# Designing a minibinder against an HPr family phosphocarrier protein

A histidine, set in a loop just ahead of a helix, marked one edge of the binding site. It belonged to the target, an HPr family phosphocarrier protein from Actinomycetota.

Target sequence: ATGVADPHADERELRGGDAVERSAVLVNASGLHARPAAELVTRASRFQADVTVNGVDAKSLLRIMGLGLGIGSTVSLMATGPDAQQAVDDLVELIEGGFGEGVAAPQG

Starting binder, 87 residues: DEDEDEDDEDDEIEEELKAIVKRIKRLIRELIEDDEEDGDGDVLRHVYKIVRKLADGEYDPDEEEEIYFIFRALLRELRELLRERRR

The two are predicted to dock like this:
């Protein structure tokens, strides 16, 4: 990231419109356990964009569960495609809402 | 190691969970044994542990049907992965 940016990025089109990146923190006690992982995958699959979570395909339940992320972990979302911004916004809202698990309830 | 019989009608979904867990475990083991060192092995081992913990009752009873649905989705992905490797 050292200013090798755009040689003339053809000033008319691109300016970074390729990828949307956002971070969110897991706040539900289960983190990306089985049910939250499935919900995230289902939501991501509703969009045309290609979405990844920590570099992992967000549309693969196997791989999302394989991340093993727990409460307090930061997830890094990246999306590209025609509805990438909306996909990221929706997933961030899902994550910050705790996947419907009750945000302050540690499992125990 | 063999389940005798659970005539408890309340446990129908629990029996289905046990059956699908056995299938998932078998597929994961086959994928790991067929693995010529691709990167999926770590993911597969991690998912195996999660499935075992869920099968051992680390879930809210109200979540049984949802867990069963999740296991079926996993089974589908694992079967597809195995078929792709065996082409």
């Amino acid at each position: 990231a050292t200013g090798v940016a755009d040689p003339h990025a053809d000033e008319r089109e691109l300016r970074g419109g390729d990828a949307v990146e956002r971070s969110a923190v897991l706040v539900n006690a289960s983190g990306l356990h089985a049910r939250p992982a499935a919900e995230l995958v289902t939501r991501a699959s509703r969009f045309q964009a290609d979405v990844t979570v920590n570099g992992v395909d967000a549309k693969s339940l196997l791989r999302i569960m394989g991340l093993g992320l727990g409460i307090g972990s930061t997830v890094s979302l990246m999306a590209t495609g025609p509805d990438a911004q909306q996909a990221v916004d929706d997933l961030v809202e899902l994550i910050e809402g705790g996947f419907g698990e009750g945000v302050a309830a540690p499992q125990g | 190691d063999e389940d005798e019989d659970e005539d408890d009608e309340d446990d129908e979904i629990e029996e289905e969970l046990k059956a699908i867990v056995k299938r998932i475990k078998r597929l994961i083991r086959e994928l790991i044994e067929d693995d010529e060192e691709d990167g999926d092995g770590d993911v597969l081992r991690h998912v195996y542990k999660i499935v075992r913990k869920l099968a051992d009752g680390e879930y809210d009873p109200d979540e049984e049907e949802e867990i069963y649905f999740i296991f079926r989705a996993l089974l589908r992905e694992l079967r597809e992965l195995l078929r792709e490797r065996r082409r």

The binder presented its second and third helices to two stretches of the target. One ran from that histidine, His33, into the helix bearing Ala34, Arg35 and Ala38. The other ran from Ser60 to Gly68, through a helix bearing Leu61, Leu62, Arg63, Met65 and Gly66.

All structures and binding outcomes here were computer predictions, not measurements. Each mutant was made from the best design so far, called the reference, and replaced it only if predicted to bind better.

1. V47L enlarged a valine in binder helix 2 that rested against the target's Leu62 and Met65. The mutant's predicted grip on the target loosened, and valine stayed. No reliable bound arrangement emerged, so the new contacts were unknown. Leucine is one carbon larger and branches farther from the backbone, which may have made it an awkward fit.

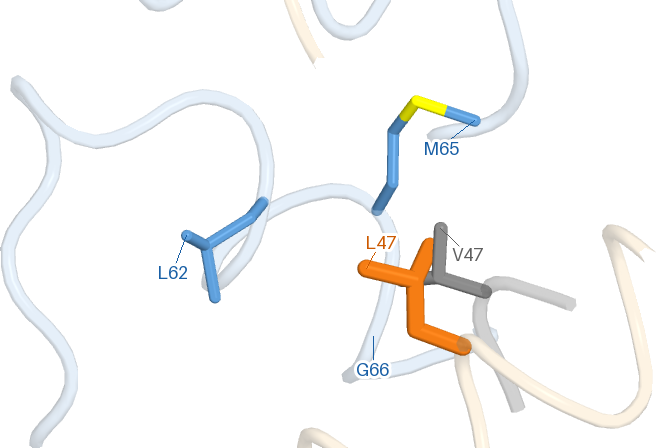
V47L beside target Leu62, Met65 and Gly66, with the old side chain gray, the new one orange and target residues blue. Each close-up shows one of several predicted models, with close polar atoms joined by dashes; the text follows the consensus of the predictions, so the two can differ.

2. L44T/L54V shortened two leucines in binder helix 2: Leu44 lay against target Leu62, and Leu54 grazed target Ala34. With the pair introduced, the computed affinity fell, and neither change was kept. The binder could not be placed with confidence. Threonine and valine are both beta-branched and suit helices less well than leucine, so either might have been responsible.

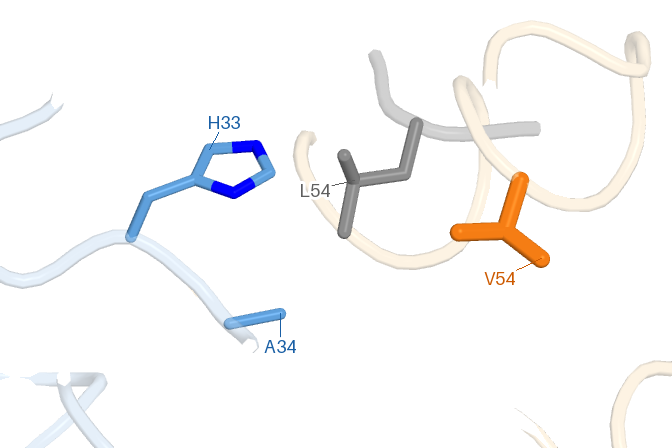
L54V with the target's His33 and Ala34.

3. I50M/L78I changed the binder's Ile50, which met target Met65 from helix 2, and Leu78, which met target Leu62 from helix 3. For this binder, the pair hindered predicted binding and was dropped. Both contacts survived, and the methionine also reached target Ala34, so the contacts did not explain the loss.

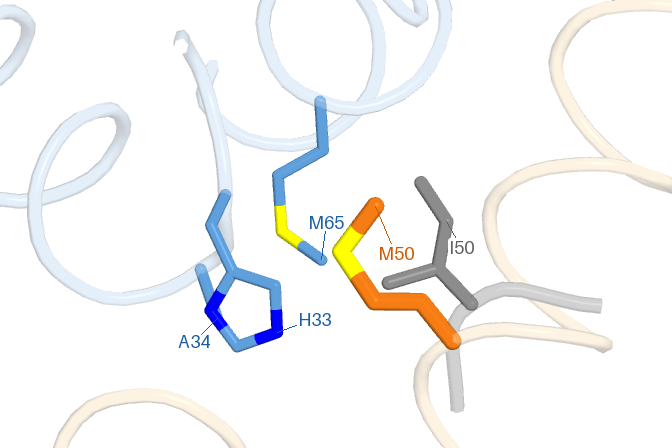
I50M with the target's His33, Ala34 and Met65.

4. V43M lengthened a valine in binder helix 2 that only brushed the target's Leu62, Arg63 and Gly66. Modelled binding with V43M improved, and this mutant became the reference. The methionine settled against all three residues, and binder His46 gained a hydrogen bond to the backbone of target Gly66. A long, flexible side chain probably filled space that valine could not reach, beside a glycine that left the surface open.

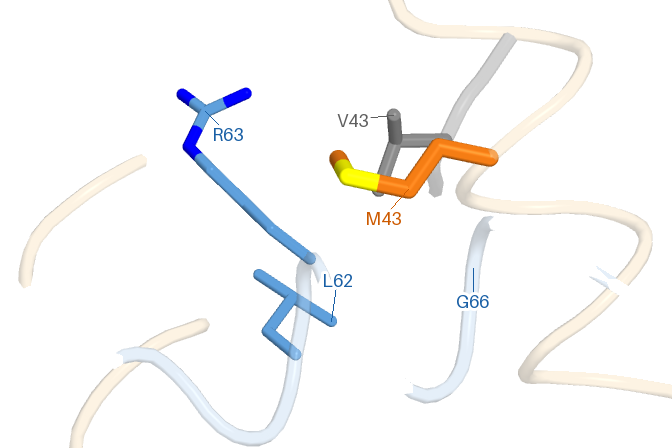
V43M with the target's Leu62, Arg63 and Gly66.

5. V47L was made again, now with Met43 in the binder and the valine still seated on target Leu62 and Met65. Per the model, it probably impaired recognition of the target severely, and it was discarded. Leucine touched the same two residues. Together with the first mutant, this suggested that the position needed valine's compact shape as well as its hydrophobicity.

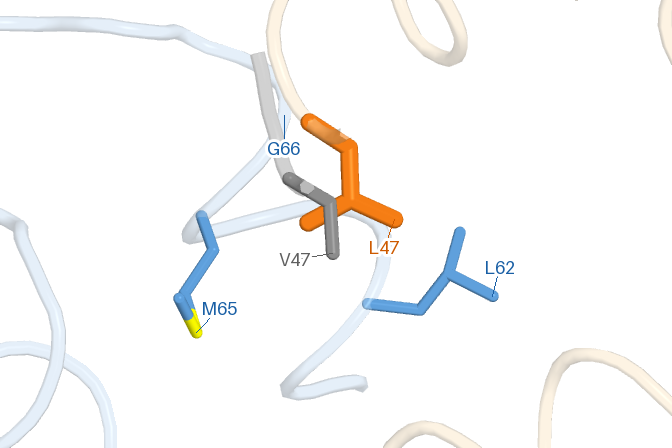
V47L with the target's Leu62, Met65 and Gly66.

6. M43L replaced the binder methionine lying across target Leu62, Arg63 and Gly66. The prediction was a probable impairment, and a large one, so methionine remained. Leucine kept all three neighbours, leaving no lost contact to blame. Since valine and leucine both fared worse here, methionine's slender, unbranched reach seemed to be what mattered.

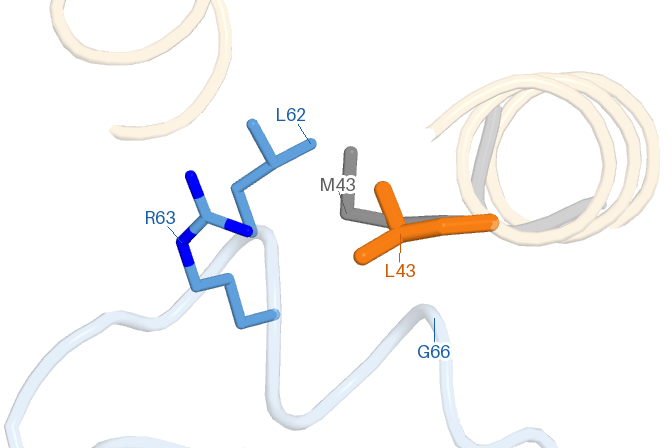
M43L with the target's Leu62, Arg63 and Gly66.

7. E63A removed a carboxylate in binder helix 3 that formed a salt bridge with target Arg35. The predicted grip neither tightened nor loosened appreciably, and the reference stood. Alanine made only glancing contact with the arginine. The bridge apparently contributed little, as often happens when water competes for exposed charges.

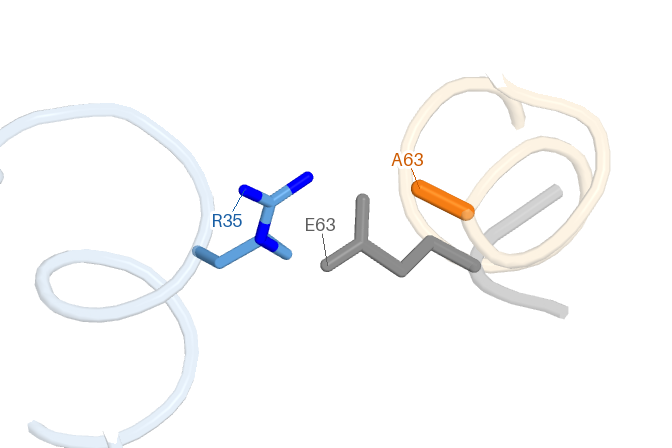
E63A with the target's Arg35.

8. D42R/K49R/L54A altered binder helix 2, where Asp42 and Lys49 had no lasting target contact and Leu54 by now leaned on target Ala34. With these changes introduced, the predicted affinity rose, and all three entered the reference. Binder Arg42 skimmed target Gly66, while Arg49 and Ala54 held no stable contact. Elsewhere, packing against target Leu61 passed from binder Leu74 to Glu77, and binder Glu66 lost a salt bridge to target Arg35. The binder may have settled a little differently, but no single change could be credited.

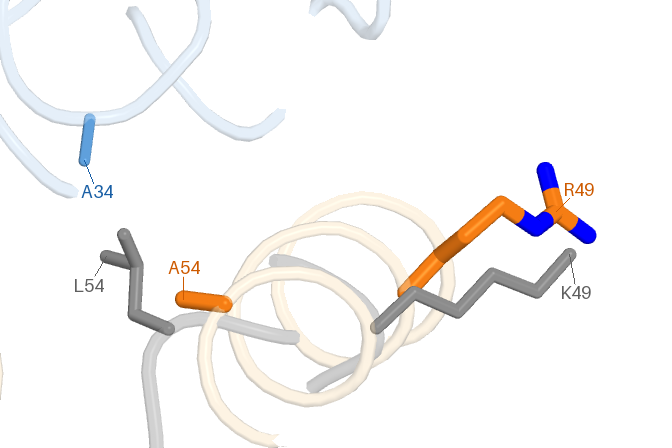
L54A and K49R, shown with the target's Ala34.

9. F71Y added a hydroxyl to a ring in binder helix 3 that scarcely reached target Ala34. For this binder, the change was predicted to be binding-neutral, and it was not adopted. Tyrosine made fuller contact with that alanine, but the extra packing apparently offered little net benefit.

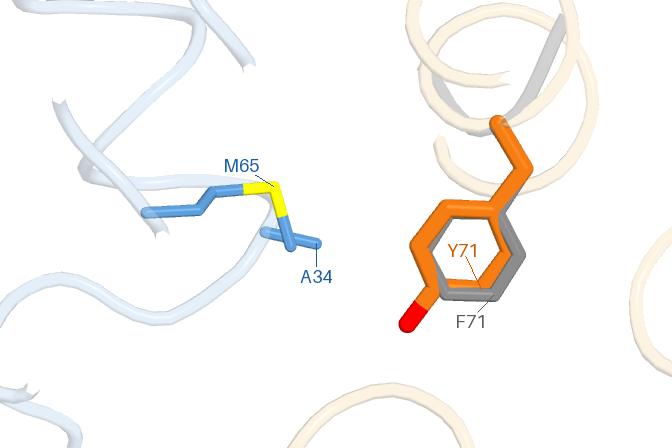
F71Y with the target's Ala34 and Met65.

10. I50L/E66P changed binder Ile50, then against target His33 and Met65, and binder Glu66, which lay along target Arg35. Computed binding with the pair worsened, and the reference was retained. Leucine kept both partners, but proline lost hold of the arginine, and binder His46 parted from target Leu67. Proline lacks a backbone amide hydrogen and may have disturbed helix 3, although the leucine could also have contributed.

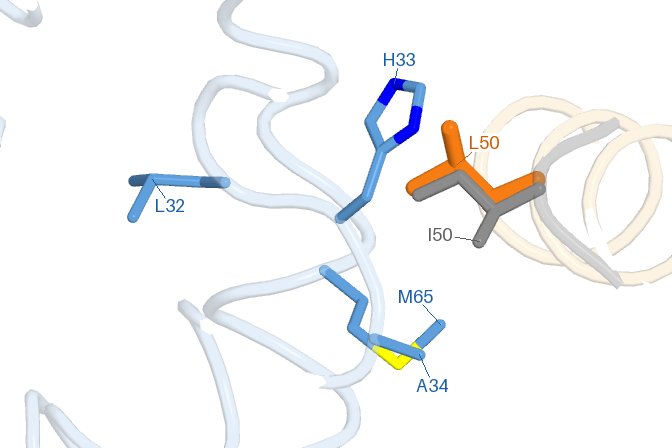
I50L with the target's Leu32, His33, Ala34 and Met65.

11. L44M/E63I replaced binder Leu44, by then without a consistent target contact, and binder Glu63, which formed a salt bridge with target Arg35. Per the model, the pair probably impaired recognition greatly, and it was set aside. No trustworthy complex was obtained. Alanine had been tolerated at binder position 63, so loss of the bridge alone was an unlikely cause; the methionine or the branched isoleucine may have upset the binder's own packing.

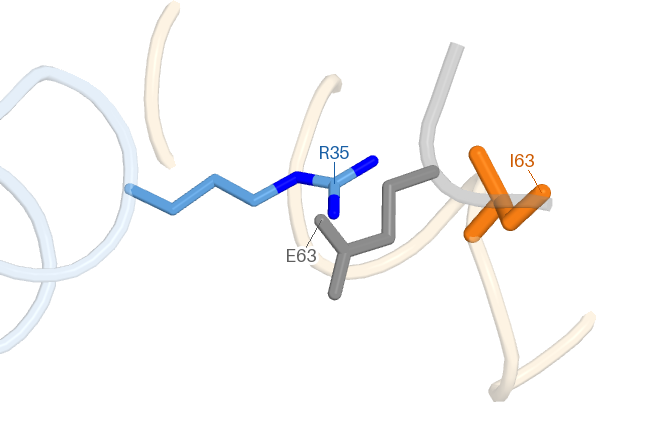
E63I with the target's Arg35.

12. H46N/K53D changed two residues of binder helix 2. His46 hydrogen-bonded to the backbone of target Gly66 and lay over target Gly66, Leu67 and Gly68, while Lys53 just reached target His33. The prediction was a probable improvement, and the mutant became the reference. Asparagine kept the hydrogen bond and both glycine contacts but left the leucine, and aspartate still only brushed the histidine. A smaller polar group may have suited the exposed backbone, or the charge reversal may have helped; the two were not tested separately.

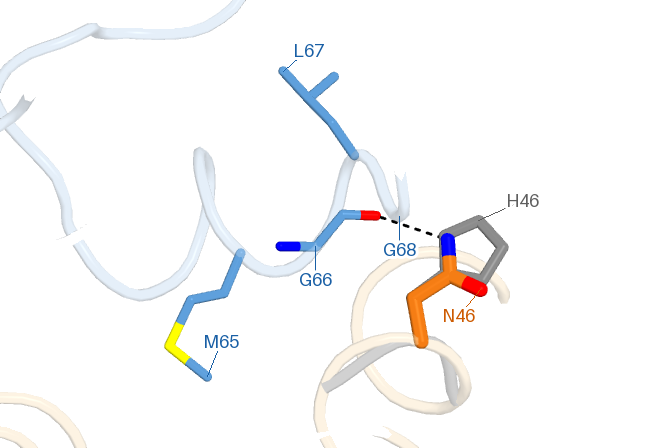
H46N with the target's Met65, Gly66, Leu67 and Gly68.

13. D35V/E63V replaced binder Asp35, a loop residue with no persistent target contact, and binder Glu63, now only lightly touching target Arg35. The modelled grip was neither tighter nor looser, so neither change was carried forward. Binder Val63 rested against the arginine, while Val35 remained uninvolved. As with E63A, the charge at binder position 63 seemed dispensable.

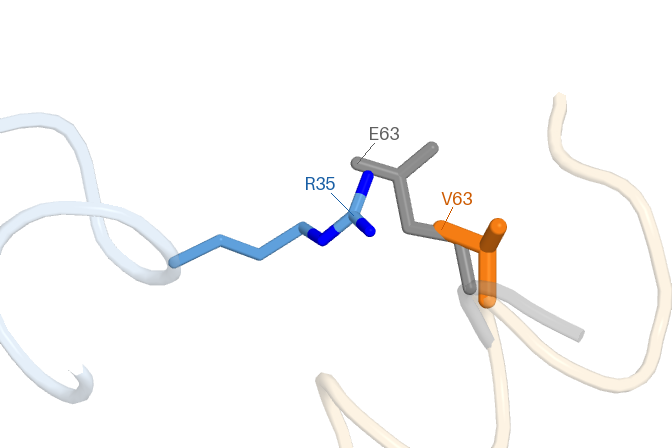
E63V with the target's Arg35.

14. R42K/I70E/L78Y changed three binder residues: Arg42 grazed target Gly66, Ile70 sat among target Ala34, Arg35 and Ala38, and Leu78 met target Leu62. With these introduced, the predicted affinity fell sharply, and the mutant was rejected. Its position on the target was too uncertain to assign contacts. Putting a carboxylate against two alanines was plausibly costly, even with an arginine nearby, but the bulky tyrosine or the lysine could have shared the blame.

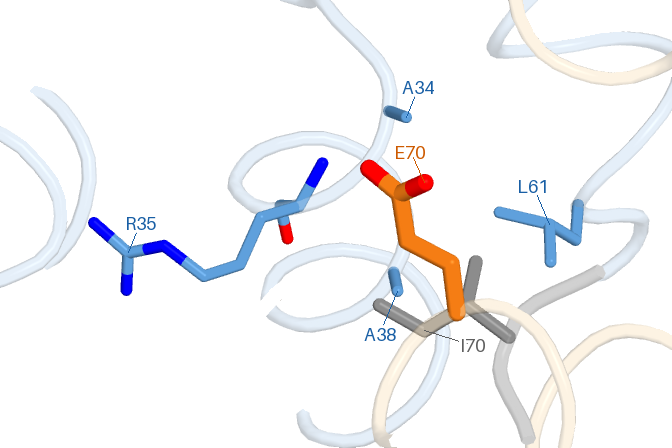
I70E with the target's Ala34, Arg35, Ala38 and Leu61.

15. E77Y replaced a glutamate in binder helix 3 that hydrogen-bonded to target Ser60 and to the backbone of target Leu61 and Leu62, while nestling against all three. For this binder, the change strongly hindered predicted binding, and glutamate stayed. Tyrosine preserved the packing but traded those bonds for one to the backbone of target Lys59. The carboxylate had probably capped the start of the target helix, where free backbone amides attract negative charge, a role that a neutral phenol would fill poorly.

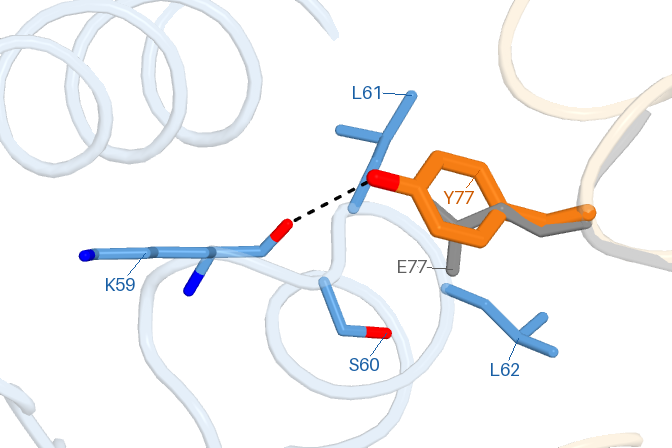
E77Y with the target's Lys59, Ser60, Leu61 and Leu62.

16. D40E lengthened an acidic side chain in binder helix 2 that formed a salt bridge with target Arg63. Predicted binding with D40E held, and the reference kept its aspartate. Glutamate made the same bridge, suggesting that the flexible arginine could accommodate either length.

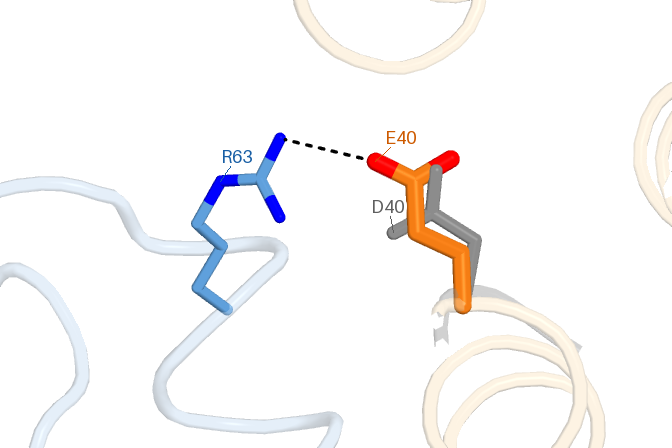
D40E with the target's Arg63.

17. E66Q neutralized a glutamate in binder helix 3 that lay along target Arg35 and had regained its salt bridge to it. Per the model, the change probably left recognition intact, and the reference was unchanged. Glutamine lost the bridge but maintained the packing, so contact with the arginine may have mattered more than charge.

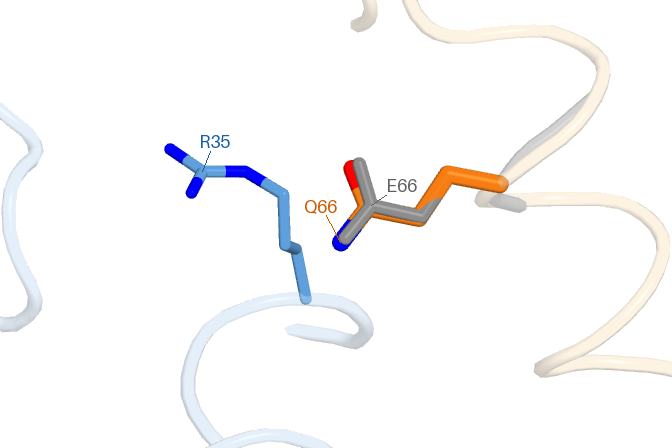
E66Q with the target's Arg35.

The best design was mutant 12, which carried D42R/V43M/H46N/K49R/K53D/L54A and was predicted to bind far better than the starting binder.

Final sequence: DEDEDEDDEDDEIEEELKAIVKRIKRLIRELIEDDEEDGDGRMLRNVYRIVRDAADGEYDPDEEEEIYFIFRALLRELRELLRERRR

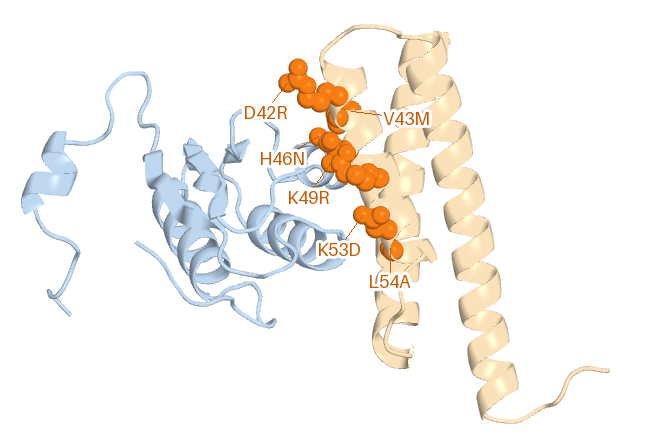
The whole final complex, with the target pale blue, the binder pale orange and side chains that differ from the start as orange spheres.

The predictions favored a closely fitted hydrophobic surface over the target's Leu62 and Met65, supplied by binder Met43, Val47, Ile50, Leu74 and Leu78. Position 43 preferred long, unbranched methionine and position 47 compact valine, with leucine a poor substitute at both. Binder Ile70 extended this surface to target Ala34, Arg35 and Ala38, although its importance was never tested alone.

Among polar groups, the predictions most clearly favored a carboxylate at binder position 77, bonded to target Ser60 and the adjoining backbone. Binder Asn46 offered a small hydrogen-bonding group to the backbone of target Gly66, and either acid served at binder position 40, opposite target Arg63. Individual salt bridges to target Arg35 appeared optional. The predictions argued against tyrosine at binder position 77 and, less certainly because other changes accompanied them, against proline at 66, glutamate at 70 and tyrosine at 78.